Editing a minibinder against a DUF2442 domain-containing protein

The target is a DUF2442 domain-containing protein: MNTLAIKFDDHAVDVSFTKTSLHFVLADGREISAPLEWFPRLRDATDDERKNWRFIGNGLGVHWSKIDEDVSVKALMKGTD

The starting minibinder is: GIVRIPVYPPGADEDDEPDYLEVPAALLSPRGRSDNDDVSRDEDGNYLIHAFRPGDDEEPLIVKIPPTPEPEALIVRTLTELADNGWRLFFHAR

A model of the two together, with the target as the first chain:
Amino acid sequence: MNTLAIKFDDHAVDVSFTKTSLHFVLADGREISAPLEWFPRLRDATDDERKNWRFIGNGLGVHWSKIDEDVSVKALMKGTD
Amino acid sequence: GIVRIPVYPPGADEDDEPDYLEVPAALLSPRGRSDNDDVSRDEDGNYLIHAFRPGDDEEPLIVKIPPTPEPEALIVRTLTELADNGWRLFFHAR
Repeated sequence: MNTLAIKFDDHAVDVSFTKTSLHFVLADGREISAPLEWFPRLRDATDDERKNWRFIGNGLGVHWSKIDEDVSVKALMKGTD
Repeated sequence: GIVRIPVYPPGADEDDEPDYLEVPAALLSPRGRSDNDDVSRDEDGNYLIHAFRPGDDEEPLIVKIPPTPEPEALIVRTLTELADNGWRLFFHAR
């Protein structure tokens, strides 16, 4: 999928952490930063637990298997977990 | 009503007049509108949308929109989606 510049695409292509935030990079170039306080399992997770993730639905969401936590980009934009 | 949001093309001179994106005022929160948009560019030229849940003044969801040549569609899409979901929105062109 090499023609992403003009599509509205809220699939995540990367996920990362800052001290206070969960950060997503979307396929259309937008970036989303959500407070870690909204995700207590991720907030309290070790670096190993945070690194152990996989995309769901080709990037519609992310699953952290060691802490059984899912975060959906669409749900985040709706204001639900 | 209509709010005019300045958008700057890549490589714009610091004195260049921005293009304006016209957005329905109903999409934006009165609390964070307009007074902070006289800074025309930051080092990266990103546009930032801060979204708060109703009744929550703590840390926002932040959506960062890159300074593409035509950022308007992404800006409007993001503002519309968040507003439709009940977020209180603040827009900053940085």

All structures and binding effects described here are predicted by computation, and none is measured in the laboratory.

1. The first mutant combines P60Y, K64Y, I65Q and L82V. On binder strand 5, K64 makes a backbone hydrogen bond with target E31, and I65 rests against target R30. Loop residue P60 grazes target S33 and P35, while L82 in helix 1 meets target M77. The mutant ranks far worse than the start, which remains the current lead. No reliable bound arrangement emerges, so the contacts cannot tell us which edit is responsible.

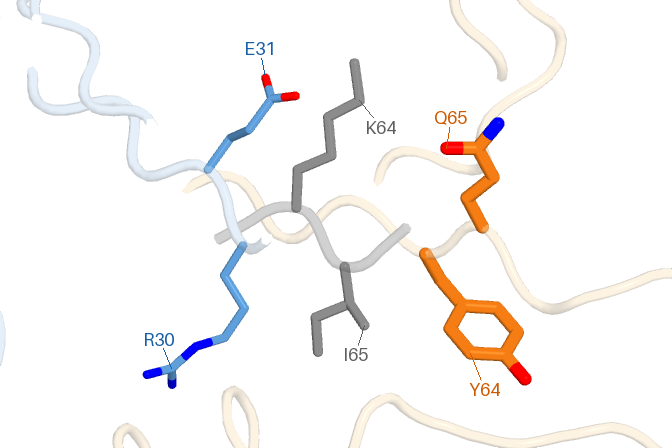
K64Y and I65Q are overlaid on the earlier pose beside target R30 and E31, with old side chains gray, new ones orange and target residues blue. Throughout, dashed lines are the polar contacts of just the one model drawn; the description keeps to bonds found in a majority of the models.

2. D37A removes a negative charge from a binder loop position with no lasting target contact. The edit is computed to be favorable, and this mutant becomes the current lead. The alanine makes no lasting contact either, and binder R53 loses its hydrogen bond to the backbone of target G79. The contacts do not explain the gain.

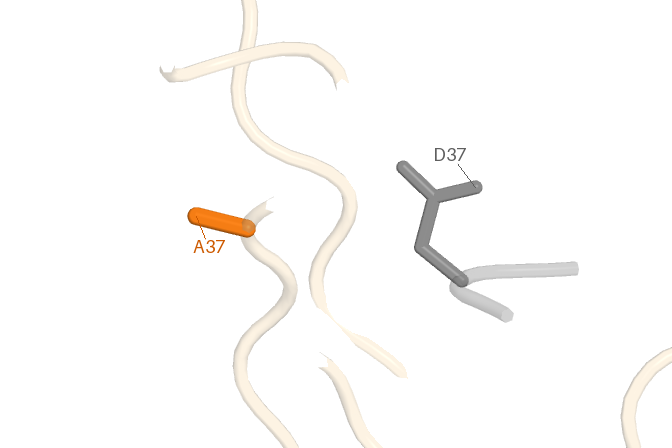
D37A is shown with the old binder laid onto the new pose and no target residue close enough to draw.

3. R77A shortens a side chain in binder helix 1 that leans on target F8. The ranking is essentially unchanged, and the edit is not kept. Alanine still touches F8, suggesting that this contact needs neither arginine's length nor its charge.

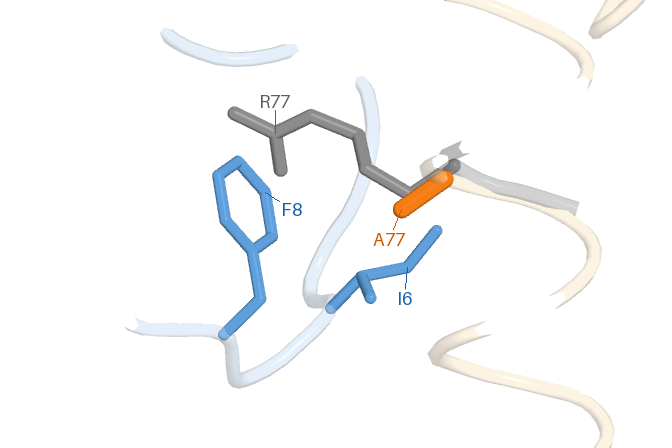
R77A appears beside target I6 and F8.

4. Next come R53E, P66A, T78S and L82T. In the binder's loops, R53 now hydrogen-bonds to the backbone of target D81, and P66 sits against target G29. In helix 1, T78 hydrogen-bonds to target R30 and L82 contacts target M77. This mutant is expected to be a much weaker binder than the current lead and is dropped. It cannot be placed confidently on the target; disturbing several contacts at once may be the cause.

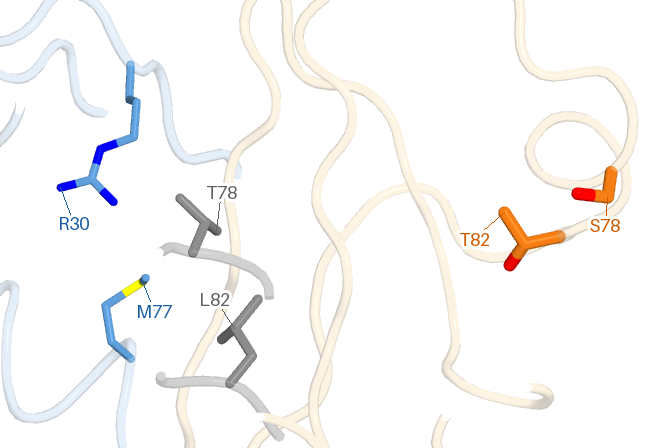
T78S and L82T are overlaid on the earlier pose, with target R30 and M77.

5. This mutant pairs L61I with W87Q. Binder L61, on strand 5, nestles among target I32, A34, W38 and L76. Binder W87, in a loop, lies against target W38, M77, K78 and G79 and hydrogen-bonds to the M77 backbone. The pair underperforms in silico and is set aside. Isoleucine no longer reaches L76, glutamine holds no steady contact, and binder N85 loses its own hydrogen bond to M77. Lost hydrophobic burial probably outweighs the contacts gained elsewhere with target I6 and I32.

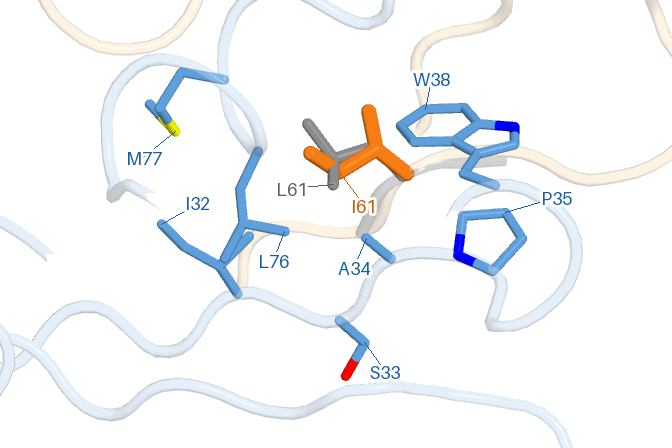
L61I is shown among target I32, A34, W38, L76 and their neighbors.

6. Now take R53E, L61V, L82F and N85D. Binder R53 bonds to the backbone of target D81, and L61 occupies the hydrophobic patch around target W38. In helix 1, L82 touches target M77, while N85 bonds to that residue's backbone and contacts target K78. The combination is computed to be unfavorable, so the current lead stands. Valine gives up target I32 and L76, aspartate trades the asparagine's contacts for target G79, and glutamate only brushes K78. Phenylalanine retains M77, and binder E81 gains a salt bridge with target R30. A less well filled patch and missing hydrogen bonds could account for the decline.

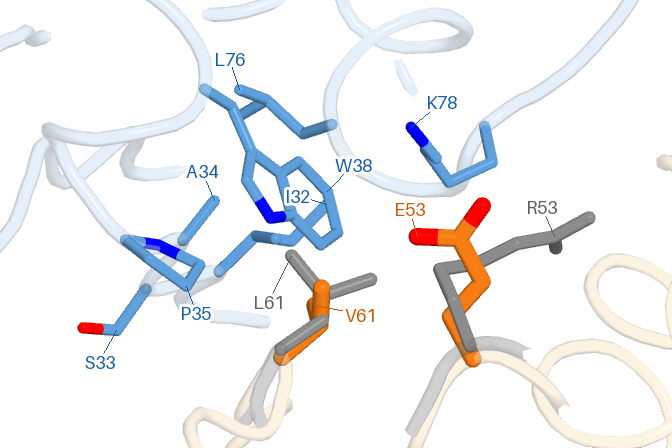
L61V and R53E are drawn with target residues including I32, A34, W38, L76 and K78.

7. I62E places a charge on binder strand 5, where isoleucine pairs backbone to backbone with target S33. The mutant ranks level with the current lead and is not adopted. The hydrogen bond survives, plausibly because it uses no side-chain atoms.

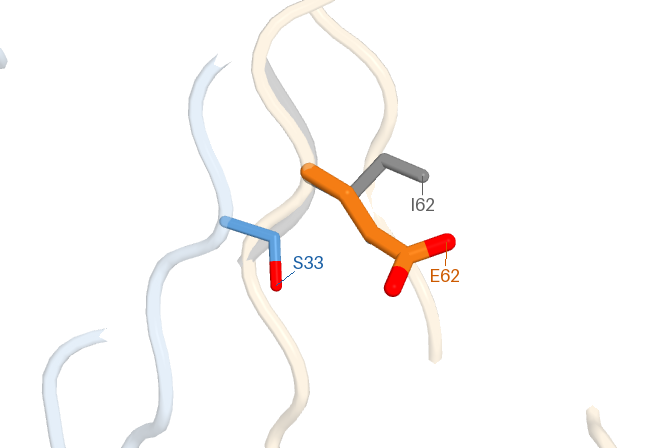
I62E is shown opposite target S33.

8. N36D turns an amide into an acid at a binder loop position without steady target contact. Its computed effect is neutral, and N36 stays. Aspartate also stays clear of the target, which may be why the charge matters little.

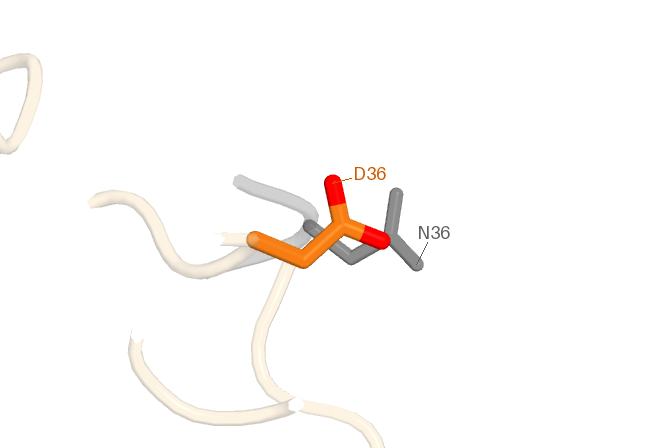
N36D is shown with no target residue near enough to draw.

9. L27D and E59N both alter binder loops. L27 has no persistent target contact, whereas E59 lies against target P35 and E37. This mutant is expected to be a stronger binder, and both edits enter the current lead. N59 keeps the contact with P35 but not E37. Removing an acid near a target acid may ease repulsion, although L27D could also contribute.

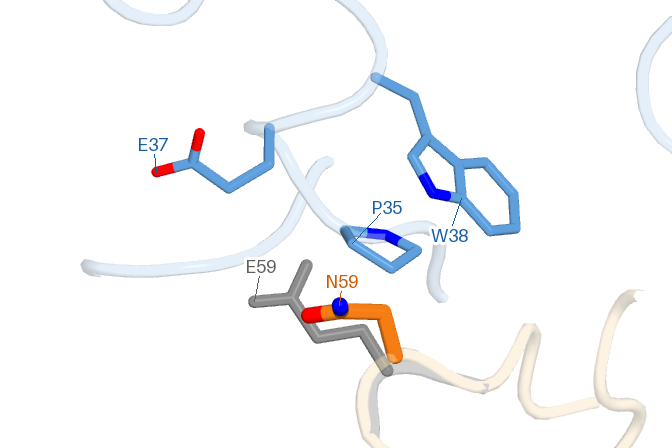
E59N appears with target P35, E37 and W38.

10. V76I slightly enlarges a residue in binder helix 1 that does not steadily engage the target. In silico the result is a near tie, so valine remains. Isoleucine finds no lasting contact either, consistent with a position outside the interface.

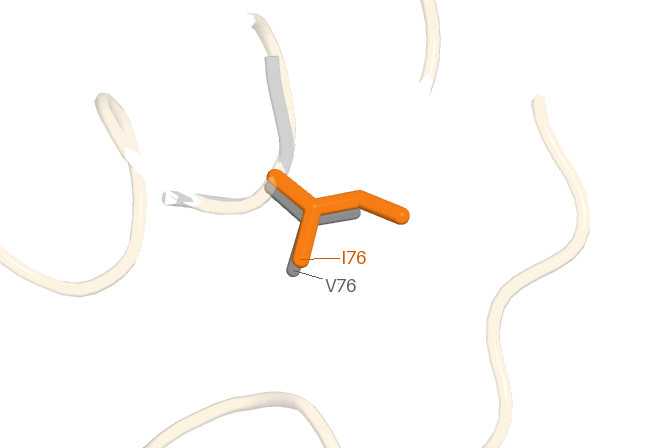
V76I is shown with no target residue within drawing range.

11. P60W, L61W, R77Y and W87Y each install an aromatic side chain. Binder P60 skims target S33, P35 and W38, L61 fills the hydrophobic patch, R77 meets target F8, and W87 spans target W38 and M77 through G79. The mutant underperforms by a wide margin in silico and is discarded. W60 makes only glancing contact, W61 adds target M77, and Y77 adds target R30. Y87 keeps M77 and bonds to the backbone of target L76, but loses W38, K78 and G79. Crowding at binder position 61 and reduced coverage at 87 are both plausible causes.

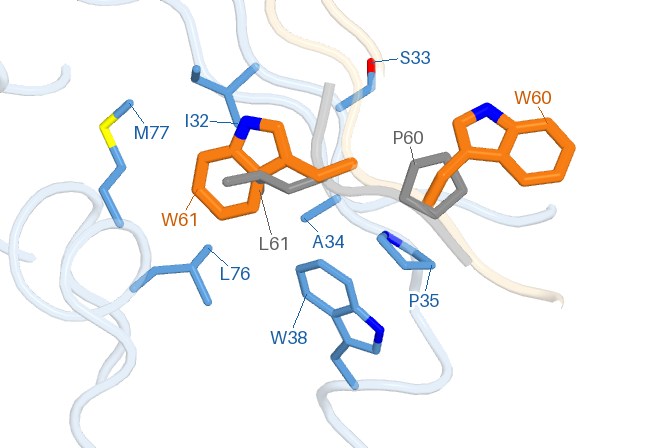
L61W and P60W are drawn with target I32 through P35, W38, L76 and M77.

12. Here E17V and G32L change binder loops, while E70A and P71S change helix 1. None of the original residues holds a steady target contact. The mutant outperforms the current lead in silico and replaces it, carrying all four edits forward. A70 just grazes target I6 and the others remain off the interface, so the contacts offer little explanation.

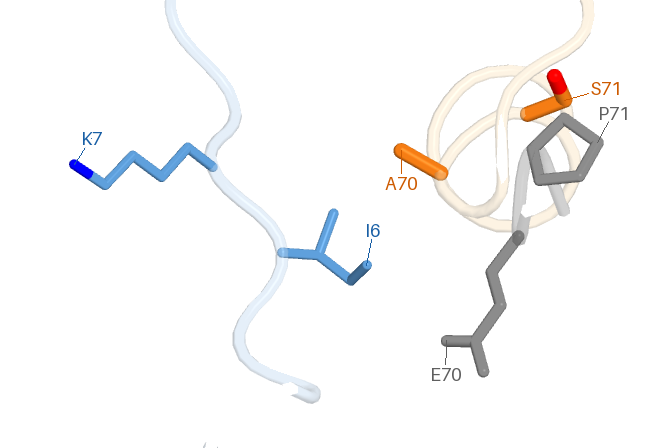
E70A and P71S appear near target I6 and K7.

13. I62W and A70W put tryptophans at the binder's strand pairing with target S33 and its light helix contact with target I6. Together they rank worse, and neither is retained. W62 keeps the backbone pairing, adds a hydrogen bond to S33 and presses against target H23 and S33. W70 merely brushes target A5, while binder R53 picks up target W38. These contacts do not explain the decline, though the added bulk may be hard to accommodate.

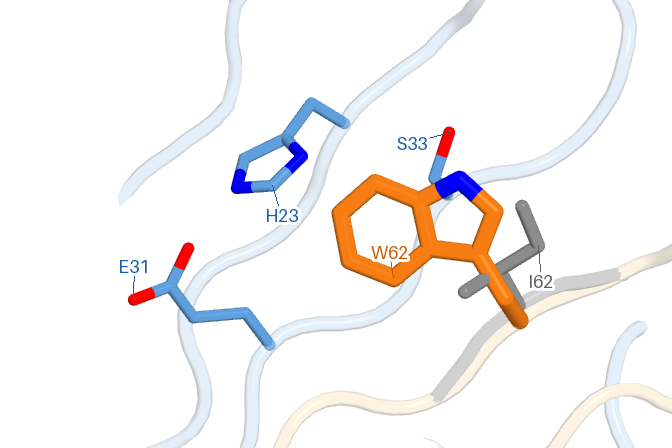
I62W is shown with target H23, E31 and S33.

14. I65W enlarges the binder strand 5 residue that rests on target R30. A weaker binder is expected, and the current lead is unchanged. Tryptophan reaches target F8 and D28 as well as R30, but binder P66, A73 and L74 lose their contacts with target G29, F8 and D28, respectively. Despite gains elsewhere with target I6, W38 and M77, the large ring seems to displace its neighbors.

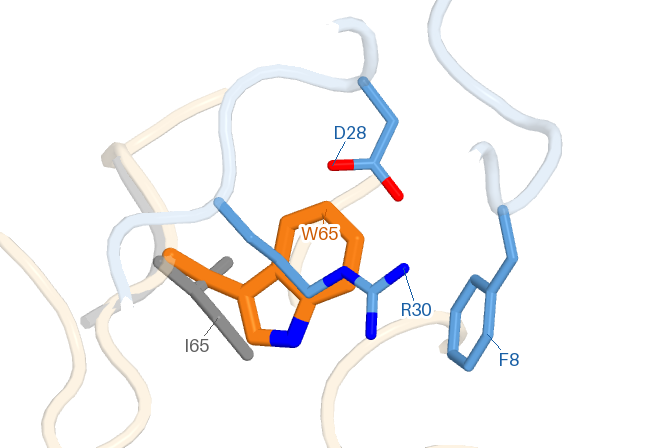
I65W is drawn beside target F8, D28 and R30.

15. R77Y now appears alone, at the binder helix position facing target F8. It ranks about the same as the current lead and is not taken up. Tyrosine touches target F8 and R30, binder R53 gains target W38, and binder L61 loses target L76. Position 77 thus appears tolerant, and this edit probably does not explain mutant 11 on its own.

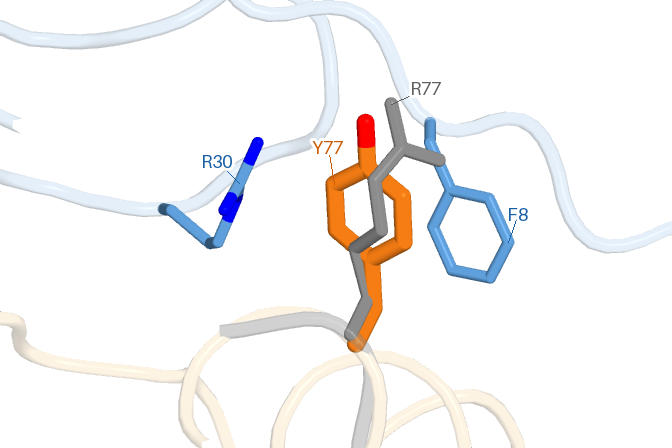
R77Y appears with target F8 and R30.

16. Consider R53W, L61Y, I62L and L74F. In the current lead, R53 touches target G79 and bonds to its backbone, L61 sits in the hydrophobic patch, and I62 pairs with target S33. L74, in helix 1, contacts target F8, D28 and R30. The set is computed to be strongly unfavorable and is left behind. W53 loses the hydrogen bond, Y61 and L62 keep the same partners, and F74 adds target I6. Among other shifts, binder V63, A73 and E81 lose target R30, F8 and M77, respectively, suggesting that the larger rings disturb the surrounding fit.

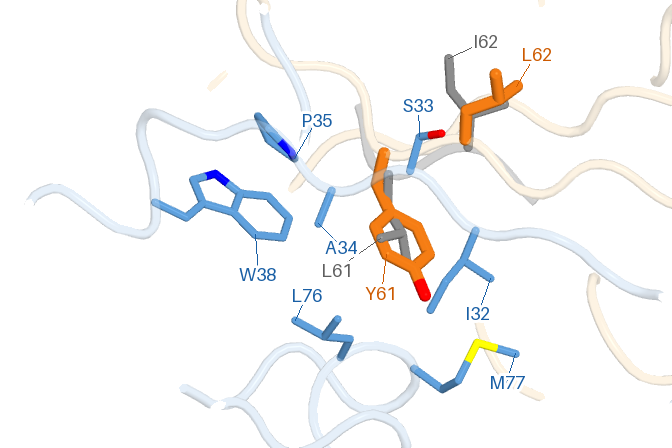
L61Y and I62L are shown with target I32 through P35, W38, L76 and M77.

17. This mutant carries N59S, L61G, L74E and L82I. Binder N59 touches target P35, L61 fills the hydrophobic patch, L74 meets target F8, D28 and R30, and L82 meets target M77. It ranks far worse, leaving the current lead in place. No dependable complex is predicted. Glycine would leave the patch unfilled, and glutamate would bring a like charge toward D28, but the individual effects cannot be separated.

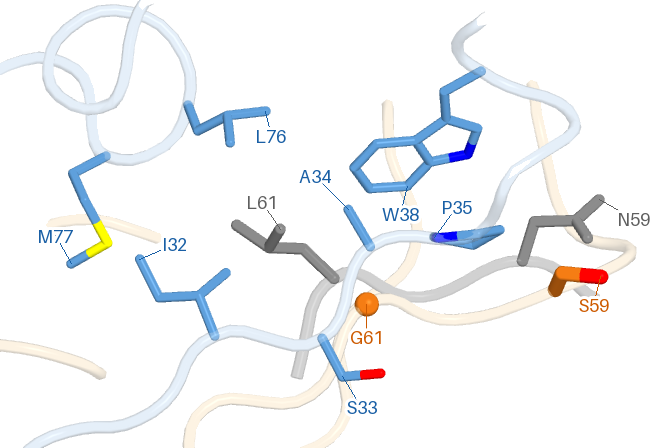
L61G and N59S are drawn with target I32 through P35, W38, L76 and M77.

The best design overall is mutant 12, which carries E17V, L27D, G32L, D37A, E59N, E70A and P71S. It ranks far better than the start, and its interface is predicted with confidence.

Its sequence is: GIVRIPVYPPGADEDDVPDYLEVPAADLSPRLRSDNADVSRDEDGNYLIHAFRPGDDENPLIVKIPPTPASEALIVRTLTELADNGWRLFFHAR

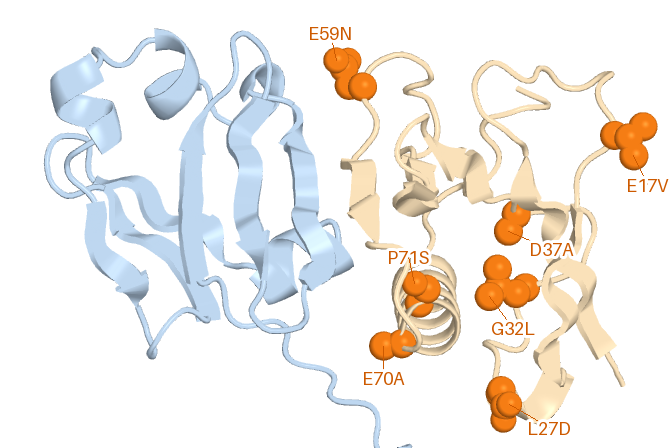
The final complex shows the target in pale blue and the binder in pale orange, with side chains that differ from the start as orange spheres.

The predictions favor a binder that pairs a strand with the target's strand and covers the neighboring hydrophobic surface. Binder positions 62 and 64 supply backbone hydrogen bonds to target S33 and E31; position 62 tolerates glutamate, while lysine at 64 adds a salt bridge to E31. Leucine at 61 fits target I32, A34, W38 and L76, and tryptophan at 87 covers target W38 and M77 through G79. Medium-sized aliphatic residues suit binder positions 65, 74 and 82, while R53, T78 and N85 provide hydrogen bonds to target G79, R30 and M77. Apart from I65, these side-chain preferences rest on contacts and combined edits.

The predictions disfavor tryptophan at 65, and combinations that shrink, enlarge or add polarity to the hydrophobic anchors, even when new contacts appear. Binder position 77 accepts small or aromatic side chains without benefit. The favored designs keep the central contacts intact and vary the rim or more distant positions, with a neutral residue near target E37 as one plausible advantage.